A glutamate sits next to a leucine near the start of a helix, placing a negative charge in oily company. It belongs to the target, the FAD assembly factor SdhE from Legionellales, and a small helical binder lies across it. Every structure and binding verdict here comes from computation, not from experiment.

Target sequence: MSESESFGLQQVRWMARRGMLELDLLFNRFVDAHFLSLSIEEQVCLVDLLQEQDTTLYDWFFSTQQPEREDFVSLVSKIKHVQSV

Starting binder: MSVEELYRRFLRLVEYLARYAEEHGDPALAKEAARFIRFLERFAADPDSDFRMKLFYLVVDVFIEYLEFPLEDGYPNDEVLERFLKKVKELRNQ

Folding the sequences together gives this model.
Amino acid sequence: MSESESFGLQQVRWMARRGMLELDLLFNRFVDAHFLSLSIEEQVCLVDLLQEQDTTLYDWFFSTQQPEREDFVSLVSKIKHVQSV
Amino acid sequence: MSVEELYRRFLRLVEYLARYAEEHGDPALAKEAARFIRFLERFAADPDSDFRMKLFYLVVDVFIEYLEFPLEDGYPNDEVLERFLKKVKELRNQ
């Protein structure tokens, strides 16, 4: 948690790269457009979220599964909402 | 159009693109076509939410941009790719 408090944009872009195309697109678009405008708490939460495996993230974004962490629930919802153009 | 029919039509088009990319000697394009095929397989397995459909169309739009943007170097004006793009765009707008 404490080590993630000062991540730069390039580091987060590298963390956001995914093997699944839909996750790769989702995270890279969000990071490029929004990471620097997030609160510090949200930035730390995003870095933690990006540590999860693709299959877990896939279930949270595209299936009925919910994260146990409430901050993850909020951030997943925000990412999905912002992507709705 | 049903999600299953949409999946089958896009799959057919992208499989043709993957074979074309191999014959044309473009491994980067073949790799991206393969990634799109795997996305289509996951999309078809769990089709029905508003967010998933929005994401599907965004992924399709990014893939179209990928095909249109790099045509300035190393590719002549390629009738096969132009026909493929036309078919994908027509299917995207149904």

That glutamate is the target's E22. The binder meets the site with its second helix (R35, F36, F39, R42) and its third (positions 51 to 62). Each trial edits the working design, the best so far, and is judged against it.

Trial 1. Binder R42 forms a salt bridge with target E22 and rests on M20 and Y58, while binder F51 lies against target F62 and K80. What does R42Y+F51D do?

Result: The variant is far inferior by the score, with no reliable pose. Losing a charge pair and putting an acid on a hydrophobic surface could each be responsible.

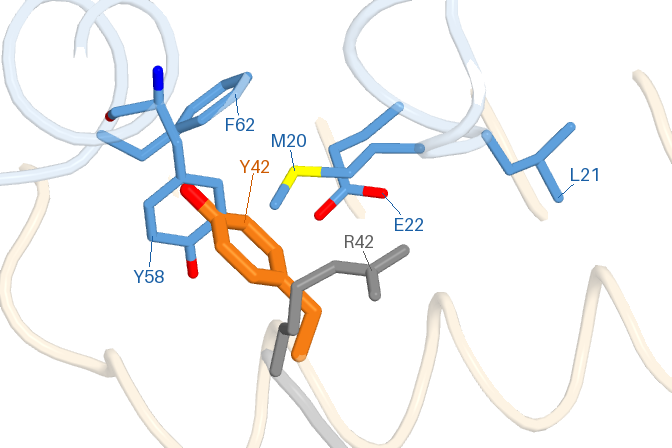
R42Y near target M20, E22 and Y58, with old side chains gray, new ones orange and target residues blue. These views use one predicted model apiece and draw its polar contacts as dashes; the description keeps to bonds found in a majority of the models.

Trial 2. Binder R35 pairs with target D24 and touches L21; binder F39 covers target L21 and E22. How does R35F+F39N fare?

Result: It comes out far behind in the prediction and finds no dependable placement. Phenylalanine cannot pair with D24, and asparagine probably covers L21 poorly.

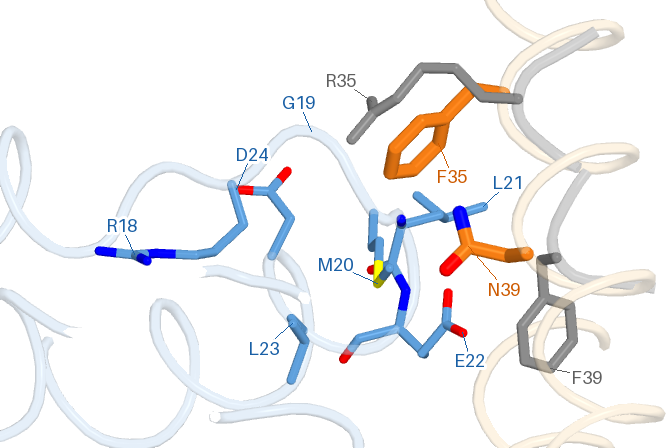
R35F+F39N beside target L21, E22 and D24.

Trial 3. What if those same residues, over target L21, E22 and D24, both turn aliphatic in R35L+F39I?

Result: Binding is predicted to be much weaker, and the pose is uncertain. Hydrophobic character alone apparently cannot replace the charge and the ring.

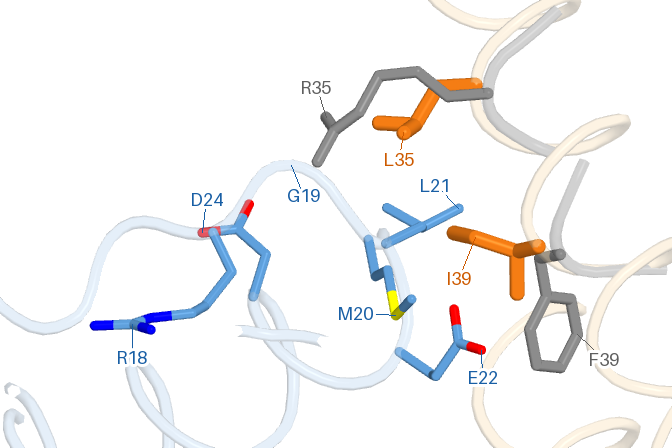
R35L+F39I beside target L21, E22 and D24.

Trial 4. R35E+V62I reverses the charge facing target D24 and enlarges the valine touching target L25. What follows?

Result: The pair is computed to be highly unfavorable, leaving no trustworthy pose. Repulsion from D24 is plausible, though the isoleucine may contribute.

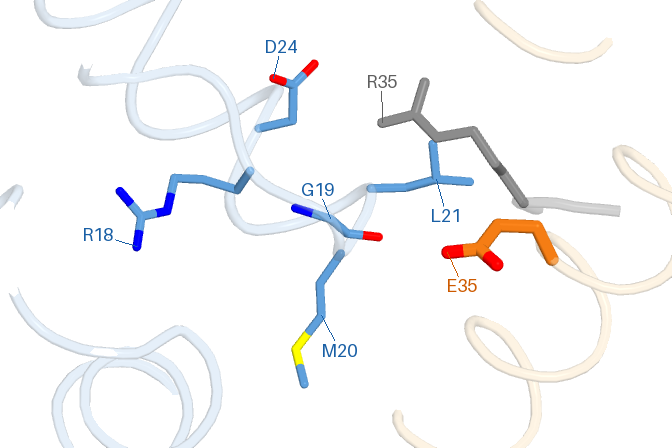
R35E near target R18, L21 and D24.

Trial 5. Binder A28 has no lasting target contact, and V62 touches target L25. How does A28E+V62F compare?

Result: It comes out ahead in the prediction and becomes the working design. The new ring lies on target L25, now joined by binder L58, while E28 makes no steady contact. Fuller coverage of L25 is the likely benefit, though neither edit is tested alone.

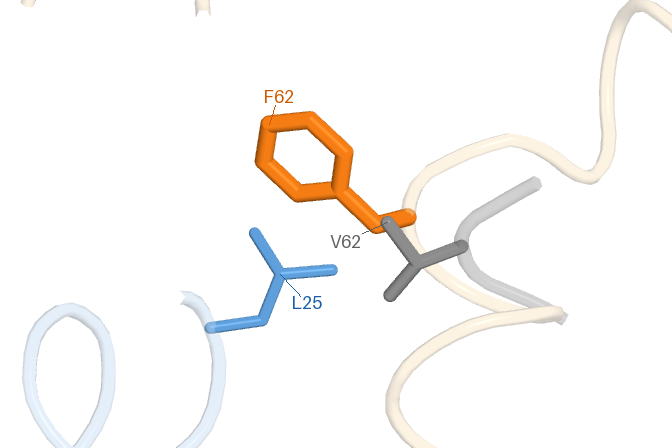
V62F beside target L25.

Trial 6. Binder R52 grazes target Y58 and F62, and binder K54 rests on target S84 and V85. What does R52N+K54I bring?

Result: Predicted binding is much weaker. N52 only brushes target F62, and I54 keeps S84 but loses V85. These modest changes do not explain so large a drop.

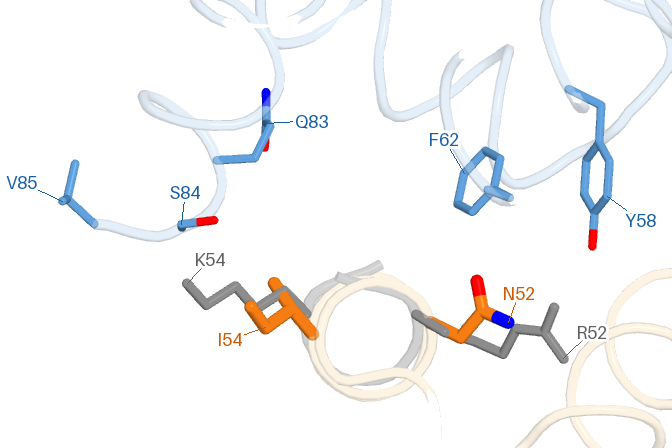
R52N+K54I near target Y58, F62, S84 and V85.

Trial 7. Binder R35 now hydrogen-bonds to the backbone of target R18 as well as pairing with D24; binder Q94 skims target R17 and N28. What happens with R35Y+Q94S?

Result: By the score, it is greatly inferior. Y35 lies on target G19 and L21 but makes neither polar link, and S94 has no steady contact. The binder shifts and its F51 leaves target K80, suggesting that the arginine helps fix the orientation.

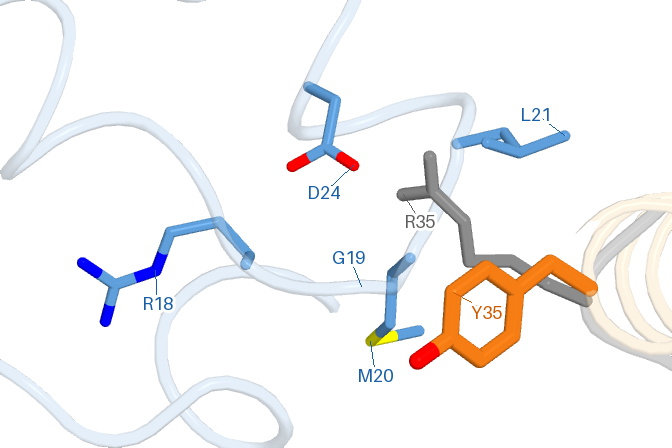
R35Y near target R18, G19, L21 and D24.

Trial 8. Binder F62 covers target L25, and the backbone of binder R92 hydrogen-bonds to target R17. Where does F62L+R92N land?

Result: Far behind in the prediction, without a credible pose. Leucine may cover L25 less well than the ring, but the edit at 92 could matter too.

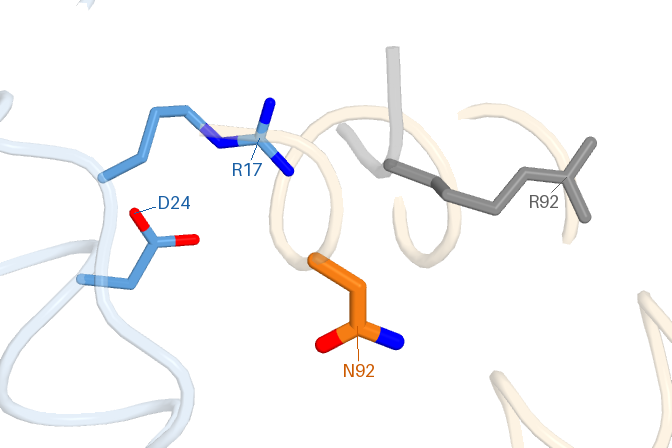
R92N near target R17 and D24.

Trial 9. Binder F39 sits on target L21 and E22, and binder F51 among target L26, F61, F62 and K80. What comes of F39W+F51N?

Result: The computed effect is strongly unfavorable, and no pose is convincing. Tryptophan may crowd its spot, while asparagine seems ill suited to a largely hydrophobic patch.

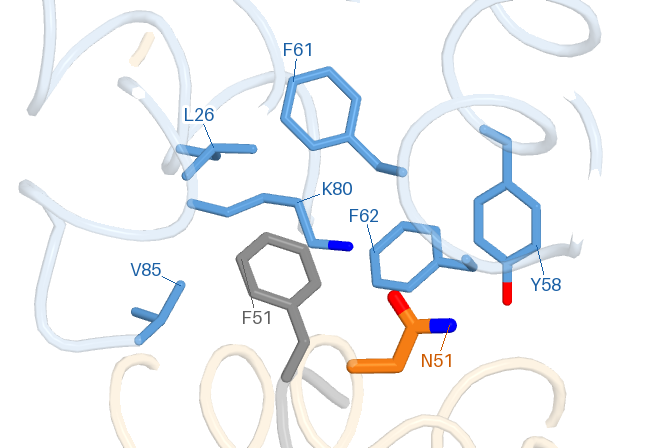
F51N among target L26, F61, F62 and K80.

Trial 10. F39I+L55G shrinks the ring over target L21 and E22, and the leucine against target L26 and F62. How does it do?

Result: The variant is predicted to bind far more weakly, with its placement unresolved. Both edits remove packing surface, and glycine may also loosen the helix.

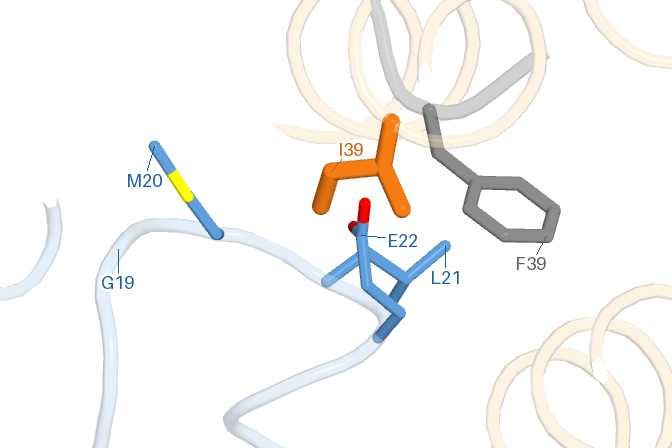
F39I beside target L21 and E22.

Trial 11. Binder K54 touches target S84 and V85, and binder N93 grazes target R17. What is the effect of K54Y+N93Y?

Result: It comes out behind in the prediction. Y54 lies against target Q83 and S84 and hydrogen-bonds to the Q83 backbone; Y93 finds no steady partner. Binder F62 replaces F39 on target L21. The contacts give no clear cause, but a new hydrogen bond evidently guarantees no gain.

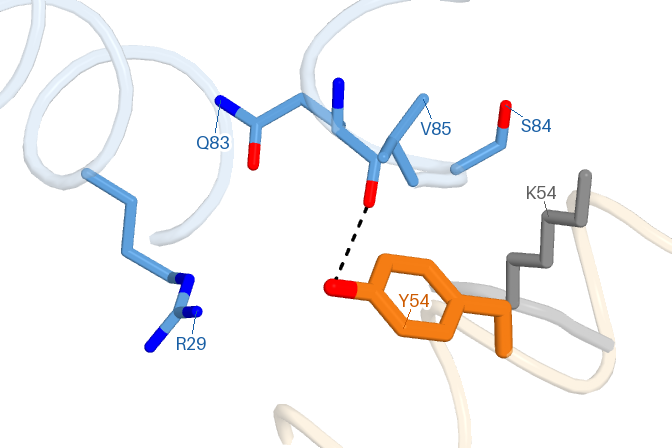
K54Y near target Q83, S84 and V85.

Trial 12. Binder V59 nestles against target L21, E22 and L25, with K54 still on target S84 and V85. How does K54W+V59W perform?

Result: It is inferior by a wide margin in the score. W54 touches target Q83 and S84, W59 keeps L21 and L25 but loses E22, and binder R35 loses its salt bridge to D24. Bulk at the center may pry that pair apart.

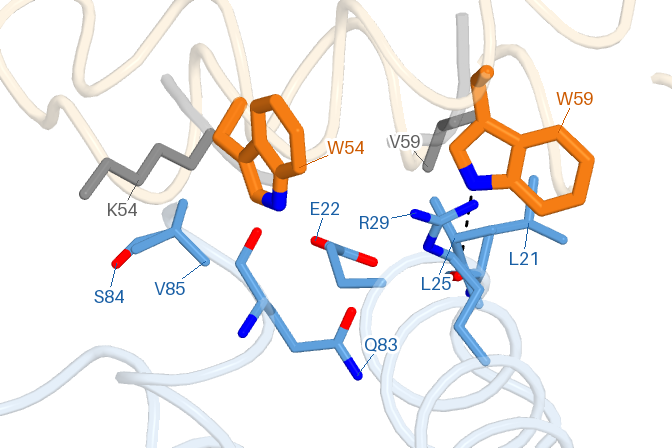
K54W+V59W near target L21, E22, L25, Q83 and S84.

Trial 13. Binder K31 has no stable target contact, and L55 meets target L26 and F62. What about K31Y+L55M?

Result: Tighter binding is predicted, so both edits carry forward. M55 keeps the same partners, and Y31 gains none. Binder R52 hydrogen-bonds to the backbone of target F62, binder F62 replaces F39 on target L21, and binder L58 leaves L25. Flexible methionine may let the helix settle better, though its share is not isolated.

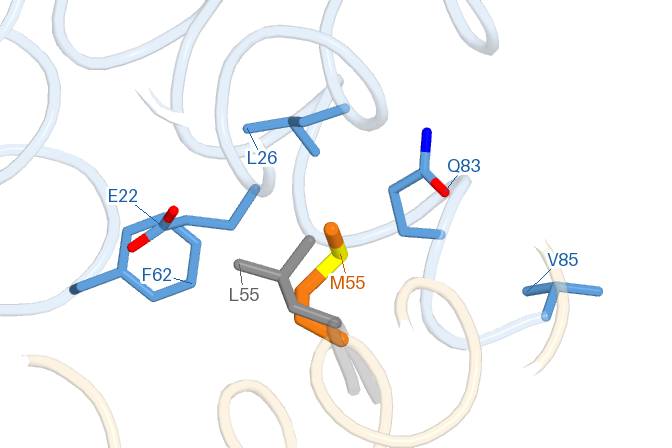
L55M near target E22, L26 and F62.

Trial 14. Binder L58 leans on target R29, and binder F62 spans target L21 and L25. What does L58Q+F62I change?

Result: It is computed to be very unfavorable. Q58 hydrogen-bonds to R29 and binder M55 reaches L25, but I62 keeps only L25. Reduced hydrophobic coverage probably outweighs an exposed hydrogen bond.

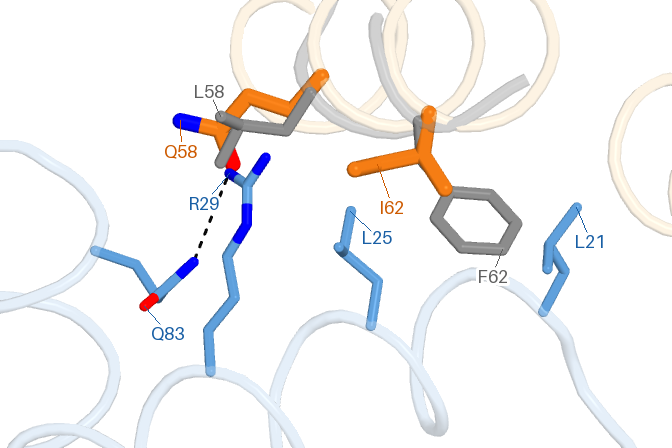
L58Q+F62I near target L21, L25 and R29.

Trial 15. Binder R52 hydrogen-bonds to target Y58 and the backbone of target F62, on which it also rests. Binder K54 touches target S84 and bonds to its backbone. How does R52L+K54T turn out?

Result: The variant is superior by the score and takes over as the working design. Those hydrogen bonds vanish: L52 lies on target F62, and T54 just skims Q83 and S84. Binder F51 gains target L26, and M55 gains E22 and L25, so closer hydrophobic seating may explain the improvement.

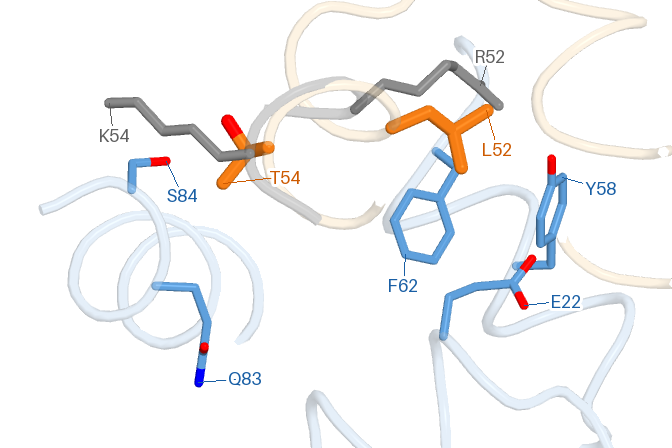
R52L+K54T near target Y58, F62, Q83 and S84.

Trial 16. Binder R35 engages target D24 and the R18 backbone, and binder R42 pairs with target E22. What happens when R35K+R42K swaps one positive side chain for another?

Result: Predicted binding is far weaker, with no reliable pose. Charge alone seems insufficient; at least one site probably needs arginine's reach and flat, hydrogen-bonding tip.

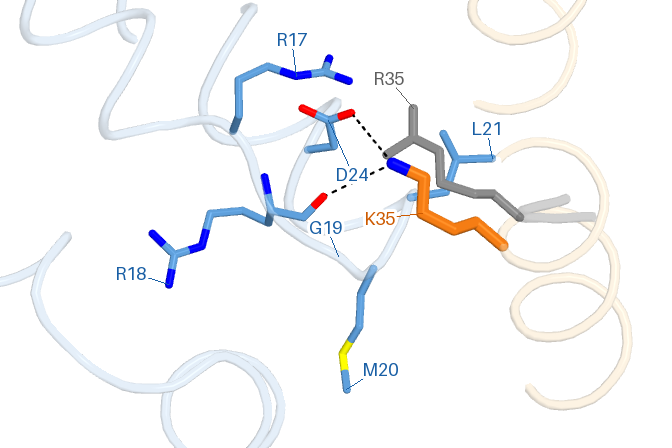
R35K near target R18, L21 and D24.

Trial 17. Binder E32 grazes target L21, and binder F36 rests on it. What does E32R+F36Y do?

Result: The prediction puts it far behind. Y36 still touches L21 and R32 has no steady contact, but the binder shifts. Its R35 abandons target R18, L21 and D24 for M20 and E22, and its F39 meets target F62. Either the added hydroxyl or the reversed charge could cause the slip.

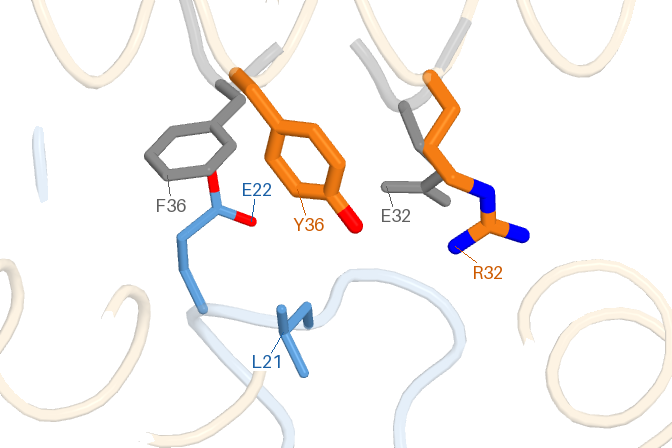
E32R+F36Y near target L21 and E22.

The best design is the one from trial 15, carrying A28E+K31Y+R52L+K54T+L55M+V62F. It is far superior to the start by the score, and its interface is predicted with confidence.

Final binder: MSVEELYRRFLRLVEYLARYAEEHGDPELAYEAARFIRFLERFAADPDSDFLMTMFYLVVDFFIEYLEFPLEDGYPNDEVLERFLKKVKELRNQ

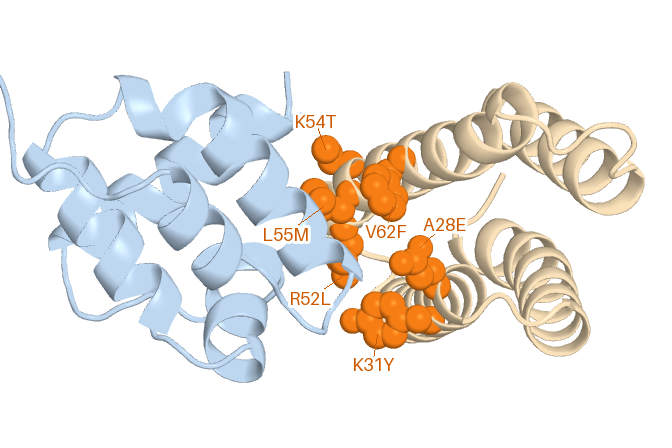
The final complex, with the target pale blue, the binder pale orange and side chains changed from the start as orange spheres.

The predictions favor two arginines beside a hydrophobic core: binder R35 for target D24 and the R18 backbone, and binder R42 for target E22. They favor phenylalanines at binder 36 and 39, over target L21 and E22, and at 51, against target L26, F61 and F62. Along the third helix, the preferred set is leucine at 52 on target F62, flexible methionine at 55, leucine at 58 by target R29, compact valine at 59 and phenylalanine at 62 on target L25. Position 54 can be small.

The predictions discourage replacing the arginines, even with lysine, putting polar residues at 39 or 51, shrinking 55 or 62, adding large rings at 54 or 59, and altering 32 and 36 together. Because edits always come in pairs, each single-position preference remains an inference.